The target is a DUF5105 domain-containing protein from Sebaldella. Its site spans helices, a strand and loops, mixing hydrophobic side chains with charged ones.

Target sequence: MKKLLIFLTMFFLVMSCGKPSSQKAFENRMSDIKSADQIKAKELINSSDSPAVQKFENFYMNFFKKIEYKVLSAEEKGNESVLQVEIKAPNVLEPFIDIFKEGLSLAFSGATEEDMDKFFNDSMNNILESKDLNYMTGTVPVYMVKTDGDWEIDTEKSTDLFVYLTGGLSTFAQQ

The binder is a nanobody, numbered sequentially rather than by an antibody scheme, and starts as: QVQLQESGGGLVQPGGSLRLSCAASGTIVSNSSMGWYRQAPGKERELVASILRRGVTSYAESVEGRFTISRDNVKNTLYLQMNSLKPEDTAMYYCRDILSDSWGQGTQVTVSS

Co-folded model of the target and the binder:
Amino acid sequence: MKKLLIFLTMFFLVMSCGKPSSQKAFENRMSDIKSADQIKAKELINSSDSPAVQKFENFYMNFFKKIEYKVLSAEEKGNESVLQVEIKAPNVLEPFIDIFKEGLSLAFSGATEEDMDKFFNDSMNNILESKDLNYMTGTVPVYMVKTDGDWEIDTEKSTDLFVYLTGGLSTFAQQ
Amino acid sequence: QVQLQESGGGLVQPGGSLRLSCAASGTIVSNSSMGWYRQAPGKERELVASILRRGVTSYAESVEGRFTISRDNVKNTLYLQMNSLKPEDTAMYYCRDILSDSWGQGTQVTVSS
């Protein structure tokens, strides 16, 4: 029993040493996002580009579960690192634009605030179940920076990553 | 004012290829988020492919691997290369400038044996 536990512990330590720490930090961050932790997901999205994400928290919790990624490489140099990440995510830009325009039509027709909230929430939930949901797939650089001993995503340099993490909305909100 | 004109549709056998073109004026295709939509008779219009301002492309699962969206900055034209066409791809195809919500008049694609 004790010899088996020691072996397993050493085996896991060897497996952990096979990855750069910047890559592990990125993967941990992505794991937090995909586990539907609203606080951590909201912090990442709010720090990047989208004040509207808080309004659609339930949608993005389900959206993040549809993201797939694979780190292809990591090049660490001092306190900086560049990861090459293959990532797949739904494209929700067109659905959001269409829902916003339909919502404006309802508002001009005298819909109540409660009617509008129900319309947007129902419409958002239907996006991810649509048969014509489009997916974005690509390889992007993810810039990591080490500050006070901790690796973090450099959100200002990693703008291509946030196109995928926002489902395309960062191209709208940043412009 | 944005104006969009599709071309390149036609009749093709299953397994064939077509390339659709969308000539644009009043917008710069390379700086726009643009998409291709299709509508089969009796069905709702559906998004087929899009290209965002930053060049990120997206596809419906039914066409991924068979269709390729692209653009030509010199000609200010959006393209949809359609390979391995199936009867299910039969529809009127439209291009759209997403943020201005401008649409072309469409081009018919018919895939029949």

Nothing here is measured: all structures and binding effects are computed. Each variant is made from, and compared with, the incumbent, the best design so far.

The first variant changes serine 30 to glutamate in CDR1 and glycine 55 to serine in CDR2. Neither original residue holds a steady target contact. Predicted binding improves, and both substitutions carry forward. The new residues make no lasting contact either, so the contacts leave the gain unexplained.

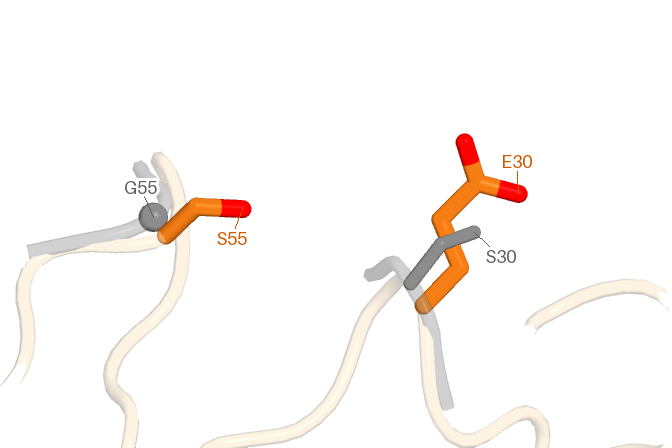
Serine 30 to glutamate and glycine 55 to serine, with old side chains gray, new ones orange, and no target residues (otherwise blue) near enough to draw. The close-ups each come from a single predicted structure, whose polar contacts are dashed; a bond that most other predictions lack is treated as absent in the text.

Leucine 52 to asparagine replaces a CDR2 side chain resting against target Leu93. The takeaway is that predicted binding deteriorates sharply. No reliable pose emerges, possibly because a polar amide suits this hydrophobic spot poorly.

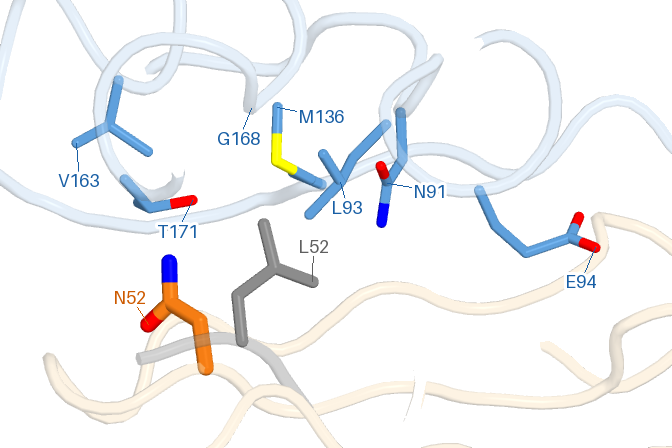
Leucine 52 to asparagine, with target residues including Leu93, Val163 and Thr171.

In CDR3, leucine 99 to isoleucine alters a contact with target Phe172. The modelled effect on binding, judged against the incumbent, is a reduction. Ile99 meets target Leu93 as well as Phe172, but binder Tyr59 loses its backbone hydrogen bond to target Tyr135. Branching nearer the backbone may shift how the nanobody sits.

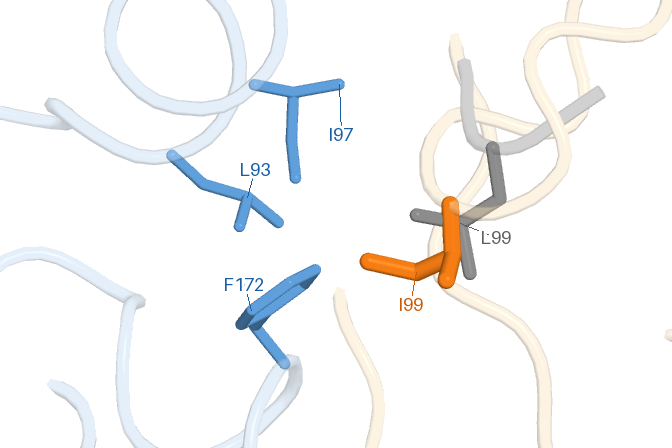
Leucine 99 to isoleucine, with target Leu93, Ile97 and Phe172.

Arginine 53 to glycine and arginine 54 to serine come together in CDR2. Arg53 grazes target Thr171 and Gln174, while Arg54 forms a salt bridge to target Asp160 and hydrogen bonds to Thr159 and Gln174. After these substitutions, predicted affinity is higher, and both are kept.

The new residues touch the target only lightly, but binder Ser33 and Ser55 gain hydrogen bonds to target Thr171 and Asp160 respectively, and binder Leu52 reaches target Val163. A less bulky loop may let its neighbours settle closer.

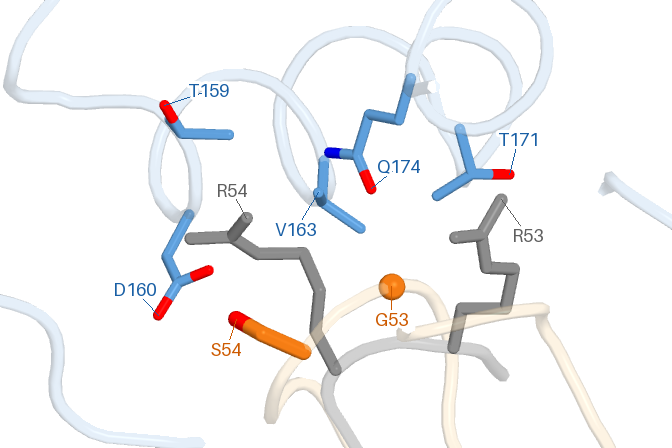
Arginine 53 to glycine and arginine 54 to serine, with target residues including Asp160, Thr171 and Gln174.

Glycine 53 to arginine and serine 54 to glycine alter those light contacts, with target Thr171 and Gln174 for the former and Asp160 for the latter. The pair greatly reduces predicted affinity. Arg53 hydrogen-bonds to target Gln174, but Gly54 holds no contact, and two hydrogen bonds to target Asn134 disappear. Restored bulk, the missing serine or both could be responsible.

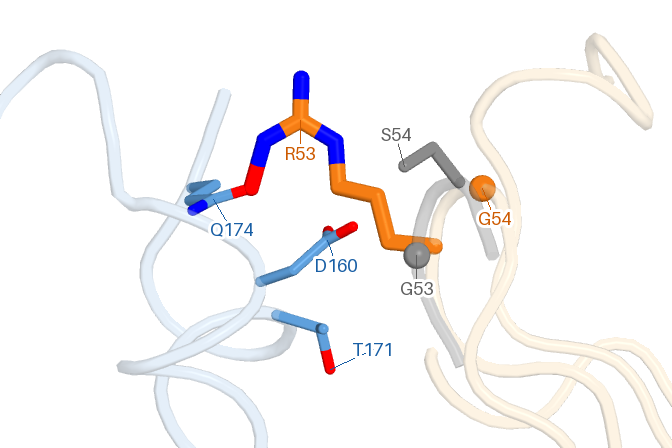
Glycine 53 to arginine and serine 54 to glycine, with target Asp160, Thr171 and Gln174.

Serine 33 to proline changes the CDR1 residue that hydrogen-bonds to target Thr171. The computed result is tighter binding, and this variant becomes the incumbent. Pro33 lies against target Leu93 and Thr171, while binder Leu52 adds contacts with target Gly168 and Thr171. The rigid, nonpolar ring probably extends the hydrophobic patch.

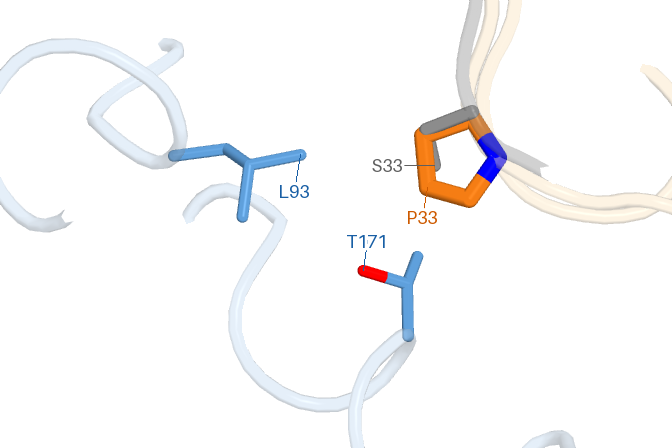
Serine 33 to proline, with target Leu93 and Thr171.

Leucine 52 to asparagine is next paired with serine 55 to asparagine. Leu52 nestles among target Leu93, Val163, Gly168 and Thr171, and Ser55 hydrogen-bonds to target Asp160. Predicted binding deteriorates greatly. Asn52 only skims the surface, and Asn55 has no steady partner. The earlier result for Asn52 alone suggests that losing leucine could be enough.

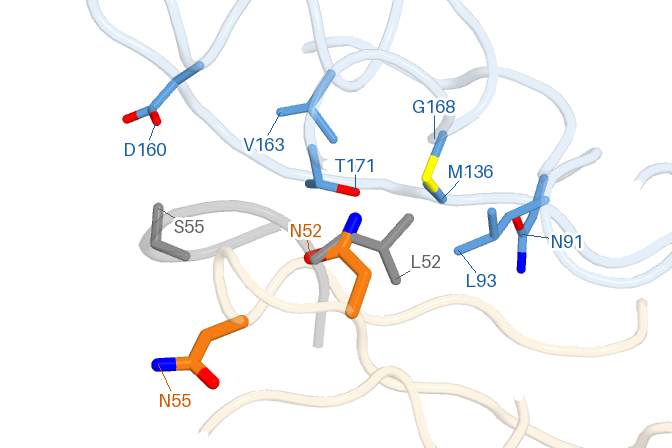
Leucine 52 and serine 55 to asparagine, with target residues including Leu93, Asp160 and Val163.

Serine 55 to tyrosine changes just the residue bonded to target Asp160 through backbone and side chain. The takeaway is a steep fall in expected binding. Tyr55 merely brushes that aspartate, probably because its ring carries the hydroxyl too far out to replace serine's.

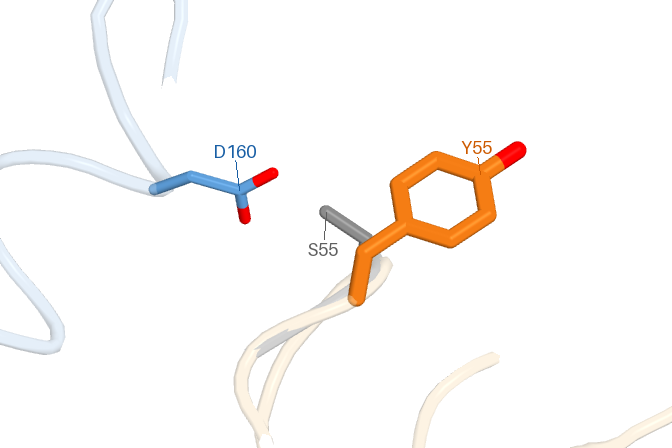
Serine 55 to tyrosine, with target Asp160.

Valine 56 to isoleucine enlarges a CDR2 side chain seated among target Met136, Asp160, Val163 and Tyr164. The predicted effect on binding is a large reduction. Ile56 keeps those neighbours, but binder Ser54 and Ser55 lose hydrogen bonds to target Asp160. One extra carbon may be enough to displace the loop.

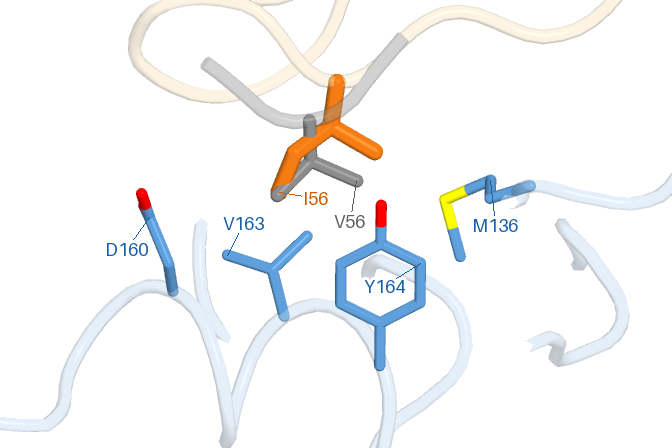
Valine 56 to isoleucine, with target Met136, Asp160, Val163 and Tyr164.

Valine 56 to lysine places a positive charge at the same pocket, beside target Asp160. After this substitution, modelled affinity is much lower. The binder cannot be placed with confidence. Burying a long, charged side chain probably costs more than the nearby acid could repay.

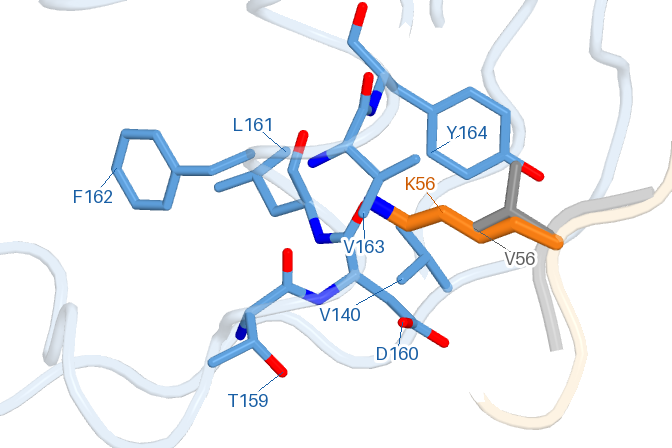
Valine 56 to lysine, laid onto the earlier design's pose, with target residues including Asp160, Val163 and Tyr164.

Serine 58 to leucine in CDR2 accompanies arginine 96 to asparagine in CDR3. Ser58 hydrogen-bonds to target Asn134 and touches Met136; Arg96 forms a salt bridge with target Glu94, near the like-charged Lys101. Together the substitutions sharply reduce predicted affinity. Leu58 contacts target Asn91, Asn134 and Met136 without the hydrogen bond, and Asn96 holds no contact. Either lost polar interaction could matter.

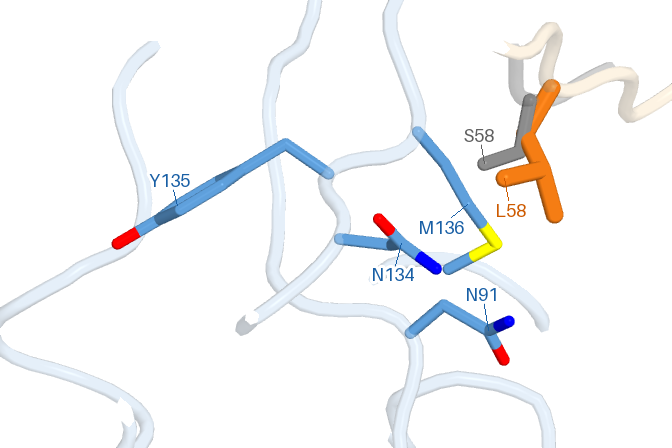
Serine 58 to leucine, with target Asn91, Asn134, Tyr135 and Met136.

Serine 58 to threonine and tyrosine 59 to asparagine change CDR2 residues that both hydrogen-bond to target Asn134, the latter in a backbone bond. Computed binding is essentially unaltered, and the incumbent stays. Asn59 disengages, while Thr58 hydrogen-bonds to target Asn91, suggesting that another small hydroxyl side chain can serve here.

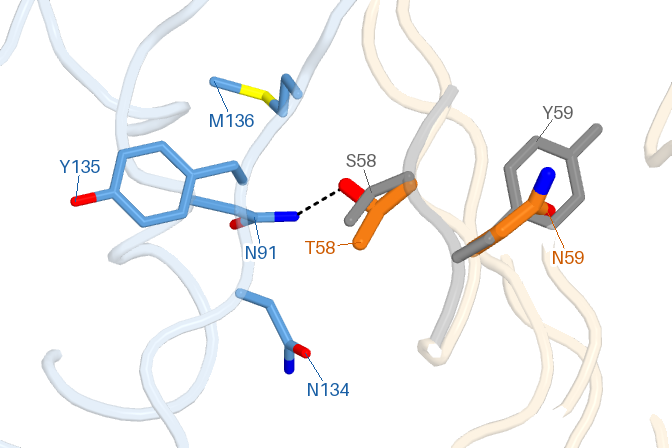
Serine 58 to threonine and tyrosine 59 to asparagine, with target residues including Asn91 and Asn134.

Serine 58 to aspartate and tyrosine 59 to tryptophan replace the same partners of target Asn134. Predicted binding deteriorates. Asp58 hydrogen-bonds to target Asn91, binder Ser50 loses its own bond to that residue, and Trp59 finds no stable contact. The added charge or the larger ring may unsettle this edge.

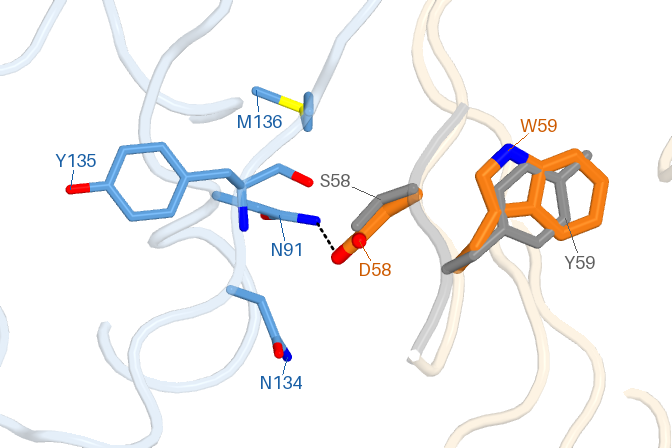
Serine 58 to aspartate and tyrosine 59 to tryptophan, with target residues including Asn91 and Asn134.

Serine 58 to phenylalanine comes with aspartate 101 to glutamine in CDR3. Ser58 bonds to target Asn134, and Asp101 forms a salt bridge with target Lys101. The takeaway is far weaker predicted binding. Phe58 rests on target Asn134 and Gln101 on target Ile97 and Lys101, with neither polar interaction preserved. Binder Leu52 also loses some packing. Both bulk and lost charge pairing may contribute.

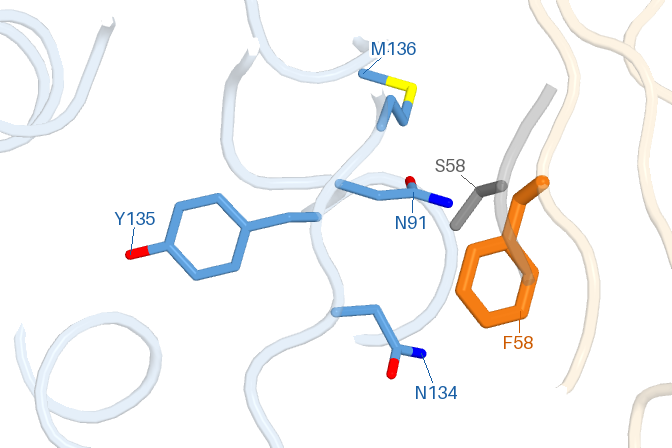
Serine 58 to phenylalanine, with target Asn91, Asn134, Tyr135 and Met136.

Glycine 53 to glutamate joins serine 58 to threonine. Gly53 skims target Asp160, Val163, Thr171 and Gln174, while Ser58 meets target Asn134 and Met136. The modelled effect on binding is a large reduction. Glu53 makes only glancing contacts, Thr58 bonds to target Asn91, and binder Leu52 loses its packing with target Leu93 and Gly168. Since Thr58 is tolerated alongside Asn59, glutamate is the likelier cause, though it is not tested alone.

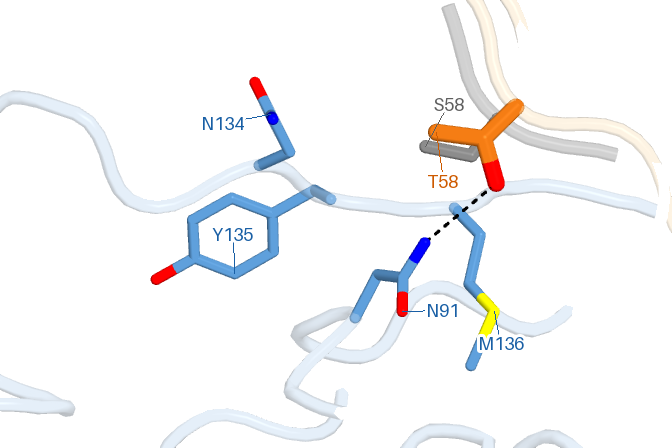
Serine 58 to threonine, with target Asn91, Asn134, Tyr135 and Met136.

Valine 29 to arginine and glutamate 30 to methionine alter CDR1 residues that graze target Gln174 and, for valine, Gln175. Afterwards, expected affinity is about the same, and the incumbent stays. Arg29 has no steady contact and Met30 only brushes target Gln175, consistent with peripheral positions.

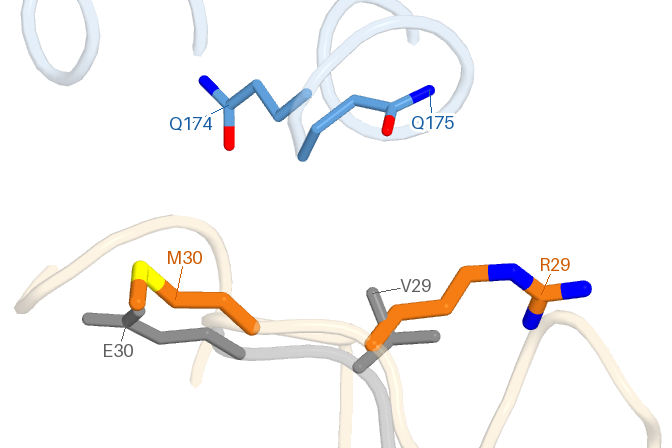
Valine 29 to arginine and glutamate 30 to methionine, with target Gln174 and Gln175.

The best design carries serine 30 to glutamate, serine 33 to proline, arginine 53 to glycine, arginine 54 to serine and glycine 55 to serine. It is predicted to bind far better than the start, with a confidently modelled interface.

Final sequence: QVQLQESGGGLVQPGGSLRLSCAASGTIVENSPMGWYRQAPGKERELVASILGSSVTSYAESVEGRFTISRDNVKNTLYLQMNSLKPEDTAMYYCRDILSDSWGQGTQVTVSS

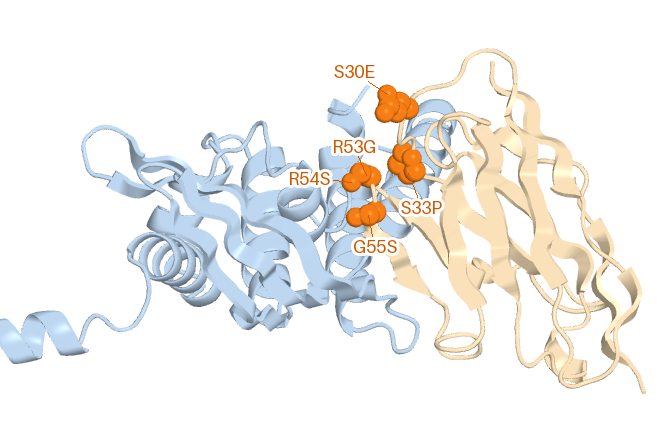
The final complex, with the target pale blue, the binder pale orange and side chains that differ from the start as orange spheres.

For this target, the predictions favor a closely fitted hydrophobic centre: binder Pro33 and Leu52 against target Leu93 and Thr171, and binder Val56 among target Met136, Val163 and Tyr164. They favor small CDR2 residues around it, with glycine at 53, serines at 54 and 55 bonding to target Asp160, and serine or perhaps threonine at 58. In CDR3, leucine is preferred to isoleucine at 99, against target Phe172. The salt bridges from binder Arg96 to target Glu94 and from binder Asp101 to target Lys101 look worth keeping, although neither is tested alone.

Binder positions 29 and 30 appear tolerant. The predictions argue against a polar amide at 52, side chains larger than valine at 56 and a bulky ring at 55, and, from paired substitutions only, against bulk or charge at 53 and 58.